The target was a bacterial methionyl-tRNA formyltransferase, the enzyme that formylates the methionine on initiator tRNA. The sequence used may represent only one domain of it.

Target sequence: MTRIVFMGTPDFSVPVLRRIIDDGYEVIGVVTQPDRPVGRKKVLTPPPVKVEALKQGIPVYQPEKIRQKEEMEKILSLNPDLIITAAFGQILPKEILDAPKHGCINVHASLLPELRGGAPI

The binder was a nanobody (VHH) of 122 residues, numbered here sequentially along the chain and not by an antibody convention.

Starting design: QVQLVETGGGLVQAGGSLRLSCAASGNTANIRSMGWYRQAPGKQRELVAAILTNGNSVYADSVQGRFTISRDNAKNAVYLQMNSLTPEDTAVYFCNARARRPGRGSVNEEYWGQGTQVTVSS

In silico complex, binder last:
Amino acid sequence: MTRIVFMGTPDFSVPVLRRIIDDGYEVIGVVTQPDRPVGRKKVLTPPPVKVEALKQGIPVYQPEKIRQKEEMEKILSLNPDLIITAAFGQILPKEILDAPKHGCINVHASLLPELRGGAPI
Amino acid sequence: QVQLVETGGGLVQAGGSLRLSCAASGNTANIRSMGWYRQAPGKQRELVAAILTNGNSVYADSVQGRFTISRDNAKNAVYLQMNSLTPEDTAVYFCNARARRPGRGSVNEEYWGQGTQVTVSS
């Protein structure tokens, strides 16, 4: 079974992740931005993709800078066959782009109707 | 099949605390995520907190800093410590578990408890 690492952060990325899971793909890890202070009380708030990943039982990785050697090595150690990105918010280094045997796919917001079986988001 | 049994609900004054417990039984080996959801009358069920077997957790914004989810992997149990309660926390609280469906990648089977009432009076 193809081993997928998903990378995404905001609300619009959540239905992409959910569709990949619902279609029966194996998502071995989710990479997202770190938790950030939000609101008047500056409460550390998880990205929407982190919330969905944890609900679905998928390990989450939150690099400050994915280009740092230690952070890259964590992701590479997963041995993904495919990386799918949807608004992750960091530039992927060449080492990560070249690692998966099936490459990297970026999902743009304009593709959401196709991924949801043509239903509008 | 997985059965979830919640305990610990009740009536509490604003500012008080409660601890909810949820025990999972049956075929628990494939459980990857457990959590708490709540539903107030006339509102949609919403996530309160979720936790993985590795201890990673997440909270709804409205409970961050006041509630703590924890789990005991040996007992297949999850707990929700609720502090600094307000009337807005009044709801039925449901335990949830998601277990991998064999042969279906990351597809989960979802299980729910019967719910436990939490009522916070002013």
């Amino acid at each position: 079974m193809t081993r997928i690492v998903f990378m995404g952060t905001p609300d619009f990325s959540v239905p992409v992740l959910r569709r990949i899971i619902d279609d029966g793909y194996e998502v071995i890890g989710v990479v997202t931005q770190p938790d950030r202070p939000v609101g008047r009380k500056k409460v550390l708030t998880p990205p929407p993709v982190k919330v969905e990943a944890l609900k679905q039982g998928i390990p989450v990785y939150q690099p400050e800078k994915i280009r740092q050697k230690e952070e890259m090595e964590k992701i590479l150690s997963l041995n993904p066959d495919l990386i799918i990105t949807a608004a992750f918010g960091q530039i992927l280094p060449k080492e990560i782009l070249d690692a998966p045997k099936h490459g990297c796919i970026n999902v743009h917001a304009s593709l959401l109707p196709e991924l949801r079986g043509g239903a509008p988001i | 099949q997985v059965q979830l049994v919640e305990t610990g609900g009740g009536l509490v004054q604003a500012g008080g605390s409660l601890r909810l417990s949820c025990a999972a039984s049956g075929n628990t080996a494939n459980i990857r995520s457990m959590g708490w959801y709540r539903q107030a009358p006339g509102k949609q069920r919403e996530l309160v907190a979720a936790i993985l077997t590795n201890g990673n957790s997440v909270y709804a914004d409205s409970v961050q800093g006041r509630f703590t989810i924890s789990r005991d992997n040996a007992k297949n149990a999850v707990y929700l410590q609720m502090n600094s309660l307000t009337p807005e926390d009044t709801a039925v609280y449901f335990c949830n578990a998601r277990a991998r469906r064999p042969g279906r990648g990351s597809v989960n089977e979802e299980y729910w408890g019967q719910g436990t009432q939490v009522t916070v009076s002013s």

The site centred on the end of a target helix carrying V51, L54, K55 and Q56, and on the turn at G57 that followed it. The binder met this surface with CDR1, CDR2, part of CDR3 and some framework. The rest of CDR3 reached a neighbouring patch, from target I21 to V27.

All structures and outcomes below were computed, and no affinity was measured. Each variant was made from the working design, the best one up to that point, and compared with it.

## Variant 1: G105I and S106V

G105I with S106V gave a large loss in predicted affinity. In CDR3 of the starting design, G105 had only brushed target M1, G24, Y25 and E26. Its neighbour S106 had rested against target I21 and hydrogen-bonded to the backbone of Y25 and V27. The variant could not be placed reliably on the target. Two β-branched side chains may have stiffened or crowded the loop, but their effects could not be separated here.

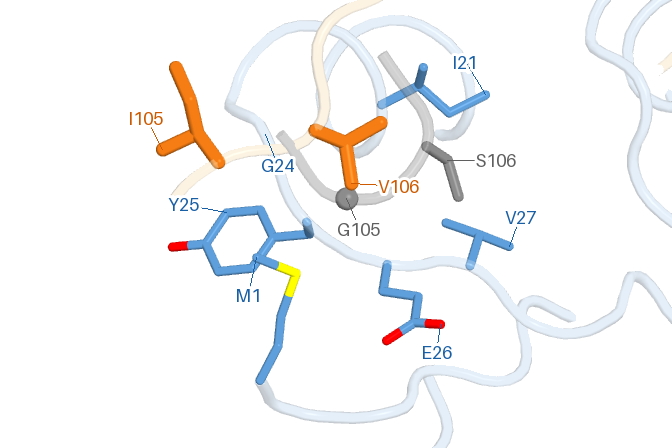
G105I and S106V laid onto the earlier pose near target I21, Y25 and V27, with old side chains gray, new ones orange and target residues blue. These views use one predicted model apiece and draw its polar contacts as dashes; some don't hold up in repeat predictions, and the text doesn't count them.

## Variant 2: R32N and G105M

The R32N, G105M variant was predicted to engage the target far less strongly than the working design did. Binder R32, in CDR1, had lain against target G57, and asparagine offered less reach and no charge. Methionine added a long side chain where G105 had skirted the target loop. No dependable pose emerged, and either replacement could have been responsible.

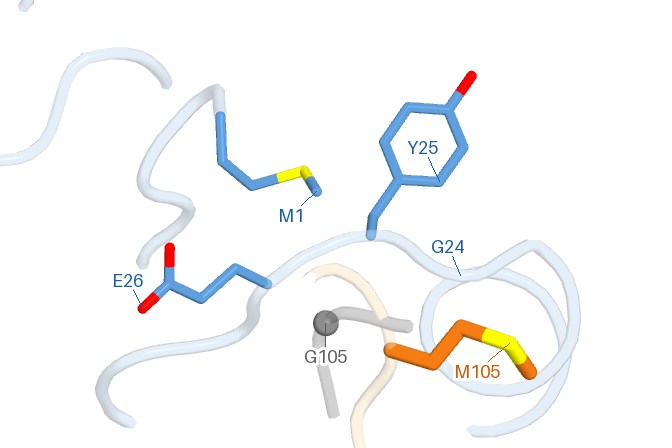
G105M with target M1, G24, Y25 and E26.

## Variant 3: P102R

P102R in the binder was expected to lower affinity for the target sharply. P102, in CDR3, had made no lasting contact with the target, and the variant had no trustworthy pose, so contacts did not explain the result. Proline restricts the backbone and may have helped hold the loop in shape.

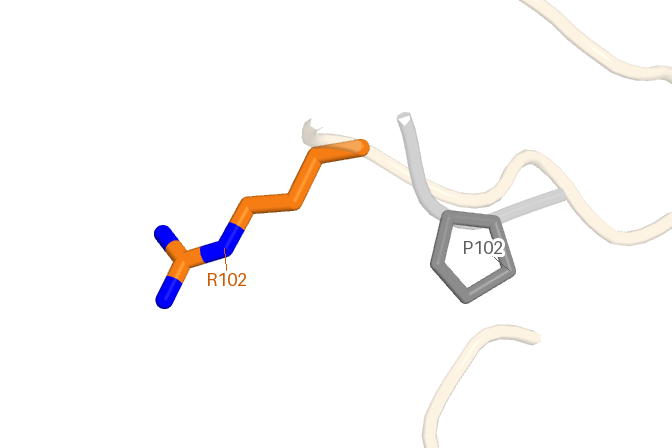
P102R laid onto the earlier pose, with no target residue near enough to draw.

## Variant 4: S106V

With S106V alone, predicted target binding was greatly diminished. The modelled complex was again too uncertain to read. Valine lacks the hydroxyl that probably let binder S106 bond to the backbone of target V27, and its branching may have disturbed the main-chain pairing with Y25. This replacement was enough to produce a loss like that of variant 1.

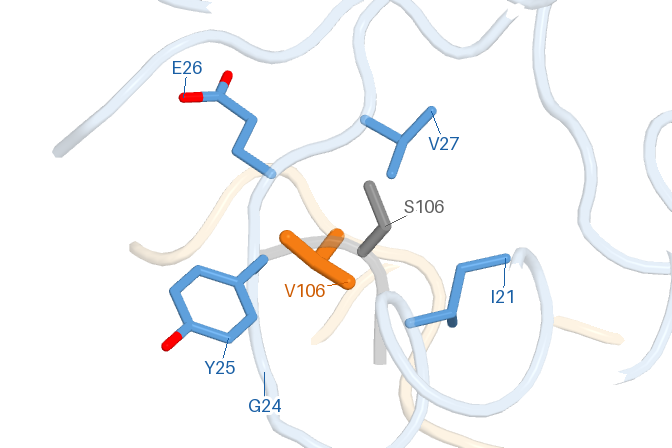
S106V with target I21, G24, Y25, E26 and V27.

## Variant 5: S33A

In the S33A variant, predicted recognition of the target was about equal to that of the working design. Binder S33, in CDR1, had hydrogen-bonded to the backbone of target L54 and K55, whereas alanine only grazed those residues and G57. The hydroxyl therefore seemed dispensable, at least when the side chain stayed small. Serine was retained.

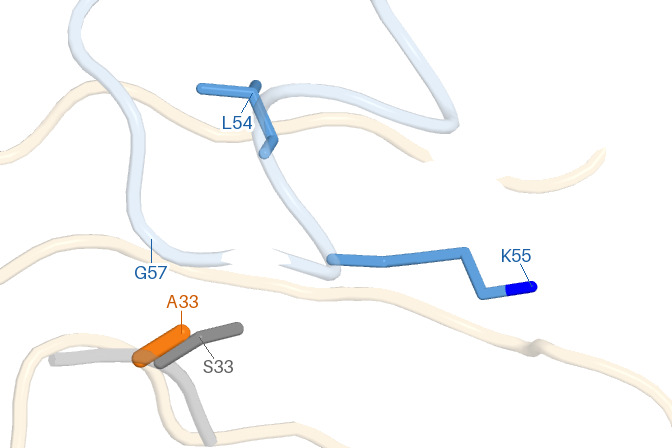
S33A with target L54, K55 and G57.

## Variant 6: R104E

R104E led to a steep fall in predicted affinity. Binder R104, in CDR3, had been in slight contact with target D22 and G24, and the glutamate variant found no reliable placement. Repulsion from the acidic D22 was conceivable, but so marginal a contact was thin evidence for it.

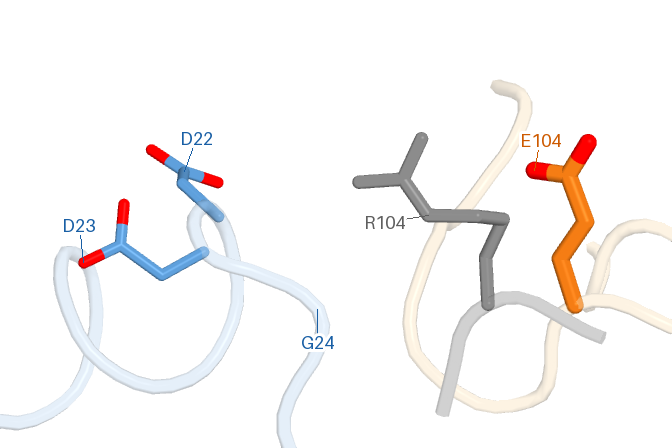
R104E laid onto the earlier pose beside target D22, D23 and G24.

## Variant 7: N56Q and R104E

The N56Q, R104E variant was predicted to engage the target more strongly than the working design did. In CDR2, binder N56 had leaned on target L54. Glutamine, longer by a methylene, kept that contact, reached target V60 and hydrogen-bonded to its backbone. Binder E104 merely brushed target G24.

Since R104E alone had fared badly, the glutamine was the likelier source of the gain. Its success alongside E104 also argued against any simple ban on negative charge at 104. Both replacements were carried into the working design.

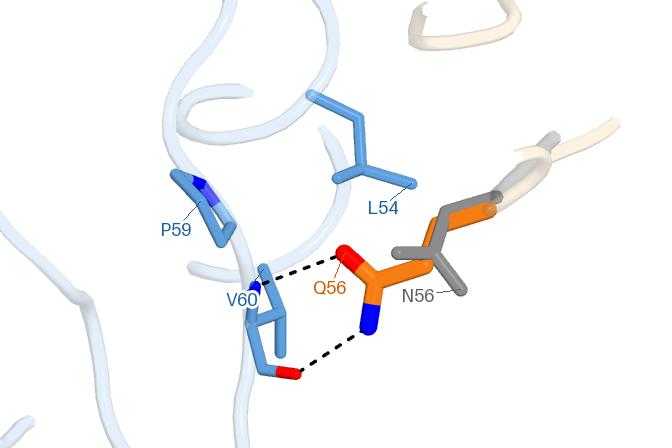
N56Q with target L54, P59 and V60.

## Variant 8: G105I

G105I in the binder was expected to lower affinity for the target. Isoleucine made only glancing contact with target M1 and G24, and the loop around it rearranged. Binder S106 lost its contact with target I21 and its bonds to Y25 and V27, pairing with the backbone of G24 instead.

Binder R98 and R100 gained bonds to the backbone of target K55 and Y25, respectively, but these apparently did not compensate. Glycine probably mattered because it let its neighbour sit properly.

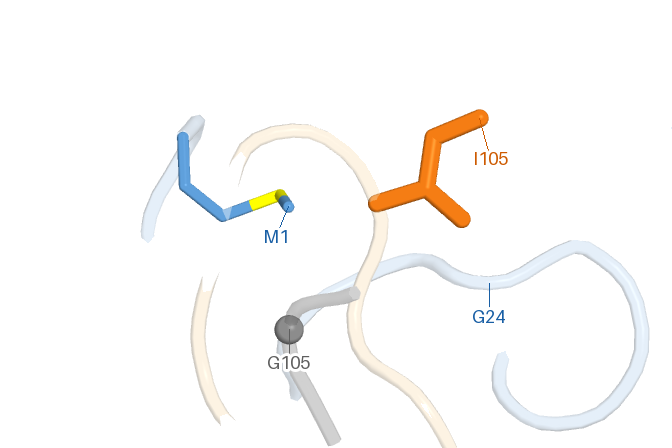
G105I near target M1 and G24, with the old binder laid onto the new pose.

## Variant 9: S33H and Y59F

With S33H and Y59F, predicted target binding was much diminished. Binder H33 lay against target K55 and G57 and kept the bond to the K55 backbone, but not that to L54. In CDR2, Y59 had just reached target P46, while F59 made no steady contact.

The binder shifted, separating its R32 from target G57 and its V58 from P46. Binder R98 also moved away from the like charge of target K55, without rescuing the result. Histidine may have been too bulky for the end of the helix, although Y59F could have contributed.

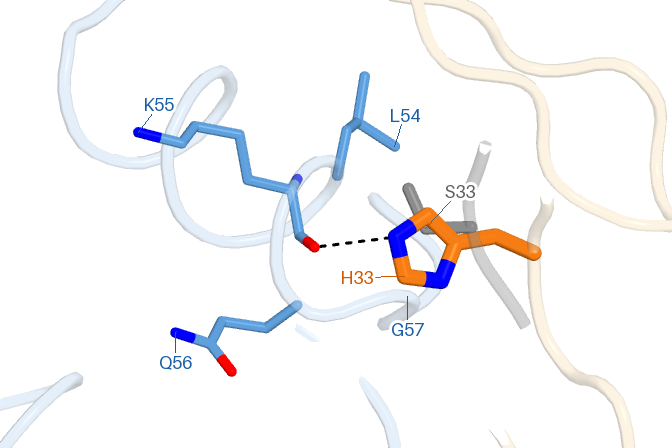
S33H with target L54, K55, Q56 and G57.

## Variant 10: R32E

In the R32E variant, predicted recognition of the target was far poorer than in the working design. The binder adopted a different pose, in which E32 lay near the like charge of target D35 and no longer covered G57. Arginine appeared to help maintain the original arrangement, though whether through length or charge was unresolved.

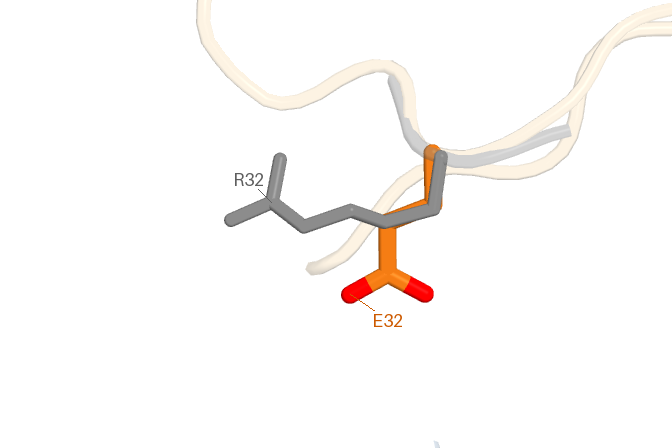
R32E with the old binder laid onto the new pose, and no target residue near enough to draw.

## Variant 11: L52T and G103F

L52T with G103F gave a large loss in predicted affinity. In CDR2, threonine still touched target L54 and G57, as leucine had, but with a smaller, more polar side chain. In CDR3, F103 lost the faint contact that glycine had made with target M1.

Binder R98 gained contact with target Q56, while S106 lost its hold on I21, Y25 and V27. Both weaker hydrophobic packing and a distorted CDR3 were plausible, and neither replacement was tested alone.

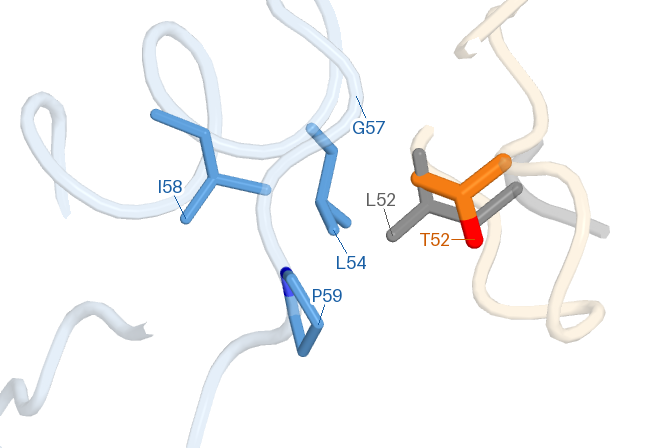
L52T with target L54, G57, I58 and P59.

## Variant 12: L52W and N108D

The L52W, N108D variant was predicted to engage the target much less strongly than the working design did. No credible pose was obtained. Tryptophan may have overfilled the space beside target L54 and G57. Binder N108, in CDR3, had bonded to both the backbone and the side chain of target Q56, and aspartate lacks its hydrogen-bond-donating amide. Either change could have accounted for the loss.

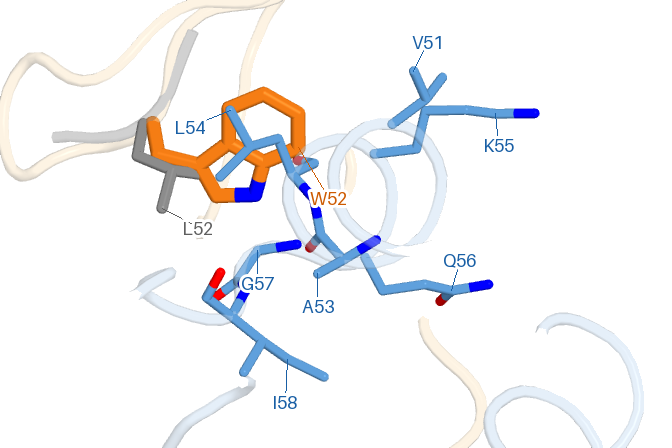
L52W laid onto the earlier pose, with target V51 and A53 to I58.

## Variant 13: L52I

L52I in the binder was expected to raise affinity for the target. Isoleucine sat against the same target residues as leucine, L54 and G57, so the contacts alone did not explain the gain. The two side chains have the same size, and branching nearer the backbone may have fitted this surface better or steadied the CDR2 strand. L52I joined the working design.

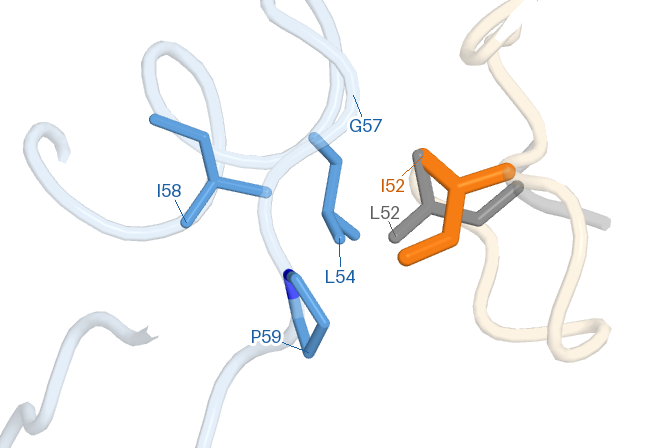
L52I with target L54, G57, I58 and P59.

## Variant 14: S33R and I52V

With S33R and I52V, predicted target binding was strongly diminished. Binder V52 still met target L54 and G57. Binder R33, like histidine before it, pressed against target K55 and G57 and kept only the backbone bond to K55.

The pose moved. Binder R98 gained contact with target Q56, but binder R32, V58 and Q64 came away from target G57, P46 and V43, respectively. The resemblance to variant 9 suggested that bulk at 33 displaced the binder, though the smaller valine may have shared the cost.

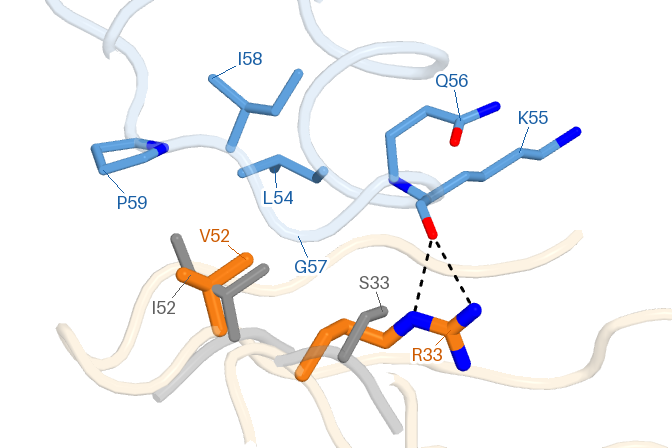
S33R and I52V with target L54 to P59.

## Variant 15: Q56L

In the binder's Q56L variant, predicted recognition of the target was poorer than in the working design. Leucine kept the contacts with target L54 and V60 but could not hydrogen-bond to the V60 backbone. Despite its hydrophobic neighbours, this position seemed to benefit from a polar tip, and glutamine was kept.

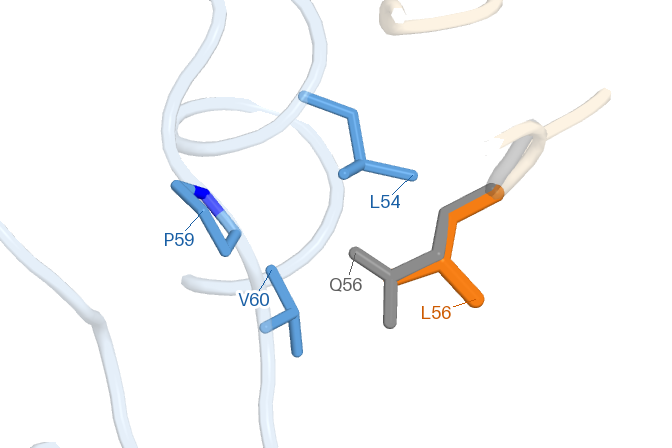
Binder Q56L with target L54, P59 and V60.

## Variant 16: E104R

The reversion E104R left predicted affinity at rough parity. Arginine skimmed target G24 just as glutamate had, and framework Q64 lost contact with target V43 at no evident cost. The charge at 104 mattered little in this background, which supported crediting N56Q for the gain in variant 7. The large loss in variant 6 remained unexplained. E104 stayed in place.

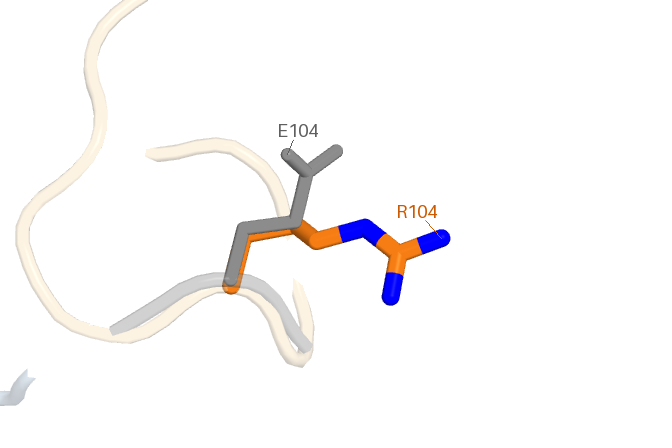
E104R, with no target residue near enough to draw.

## Variant 17: N54D

The N54D variant of the binder was predicted to engage the target about as strongly as the working design did. Both side chains at this CDR2 position made only slight contact with target P59, so the added charge probably had little to act on. Binder S33 lost its bond to the backbone of target L54, consistent with the earlier tolerance of alanine there. N54D was not carried forward.

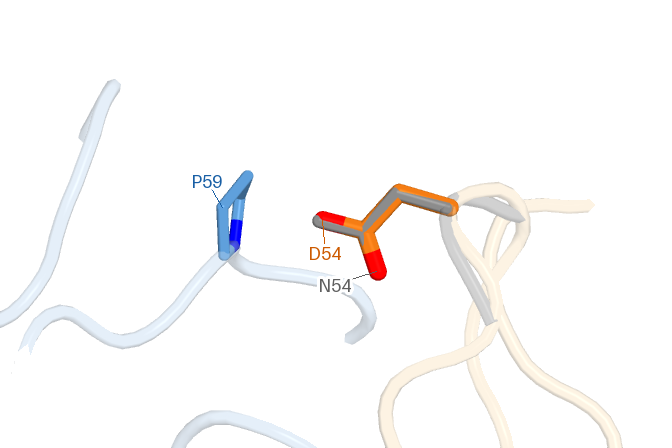
Binder N54D beside target P59.

## Variant 18: S33I and G105R

S33I with G105R was expected to lower affinity for the target severely. The variant could not be positioned with any confidence. Isoleucine put bulk where binder S33 had met the backbone of target L54 and K55, and arginine replaced the glycine next to binder S106. Enlarging either position had accompanied earlier losses, but the share of each was unknown.

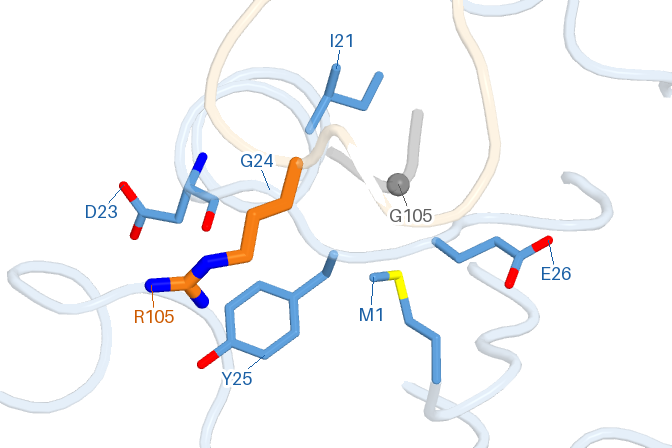
G105R laid onto the earlier pose near target M1, I21 and D23 to E26.

## The final design

The best design was variant 13, which carried L52I, N56Q and R104E. Its predicted binding was far better than that of the starting design, and its interface was modelled with confidence.

Final design: QVQLVETGGGLVQAGGSLRLSCAASGNTANIRSMGWYRQAPGKQRELVAAIITNGQSVYADSVQGRFTISRDNAKNAVYLQMNSLTPEDTAVYFCNARARRPGEGSVNEEYWGQGTQVTVSS

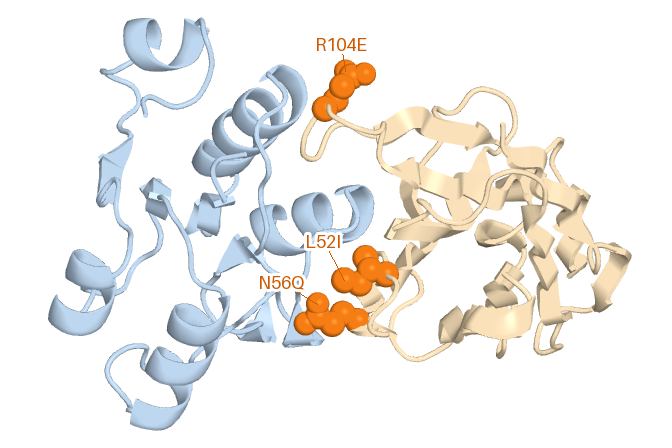
The whole final complex, with the target pale blue, the binder pale orange and the side chains that differ from the start as orange spheres.

## What this target wants from a binder

The predictions favored a close fit around target L54 and G57. At binder position 52, that meant a medium-sized aliphatic side chain, with isoleucine ahead of leucine. Threonine, valine and tryptophan appeared only in poor double variants. At binder 56, glutamine was favored, apparently because it could both lie against target L54 and V60 and bond to the V60 backbone. Binder 33 did well with a small residue, serine or alanine, and arginine was preferred to glutamate at 32.

In CDR3, the predictions favored serine at 106 to meet the exposed backbone of target Y25 and V27, with glycine at 105 and proline at 102 probably preserving the loop's shape. Binder R98, R100 and N108 bonded around target Q56 and G57, while binder L47, V58 and V107 lay against target K55, the P46, V51 and L54 surface, and D22, respectively. None of these positions was varied alone, so the best side chains for them remained open.

Binder 54 tolerated a change of charge, as did 104 in the final background. The predictions argued against bulk at 33 or 105, a purely hydrophobic side chain at binder 56, and replacements that pulled S106 away from the target backbone.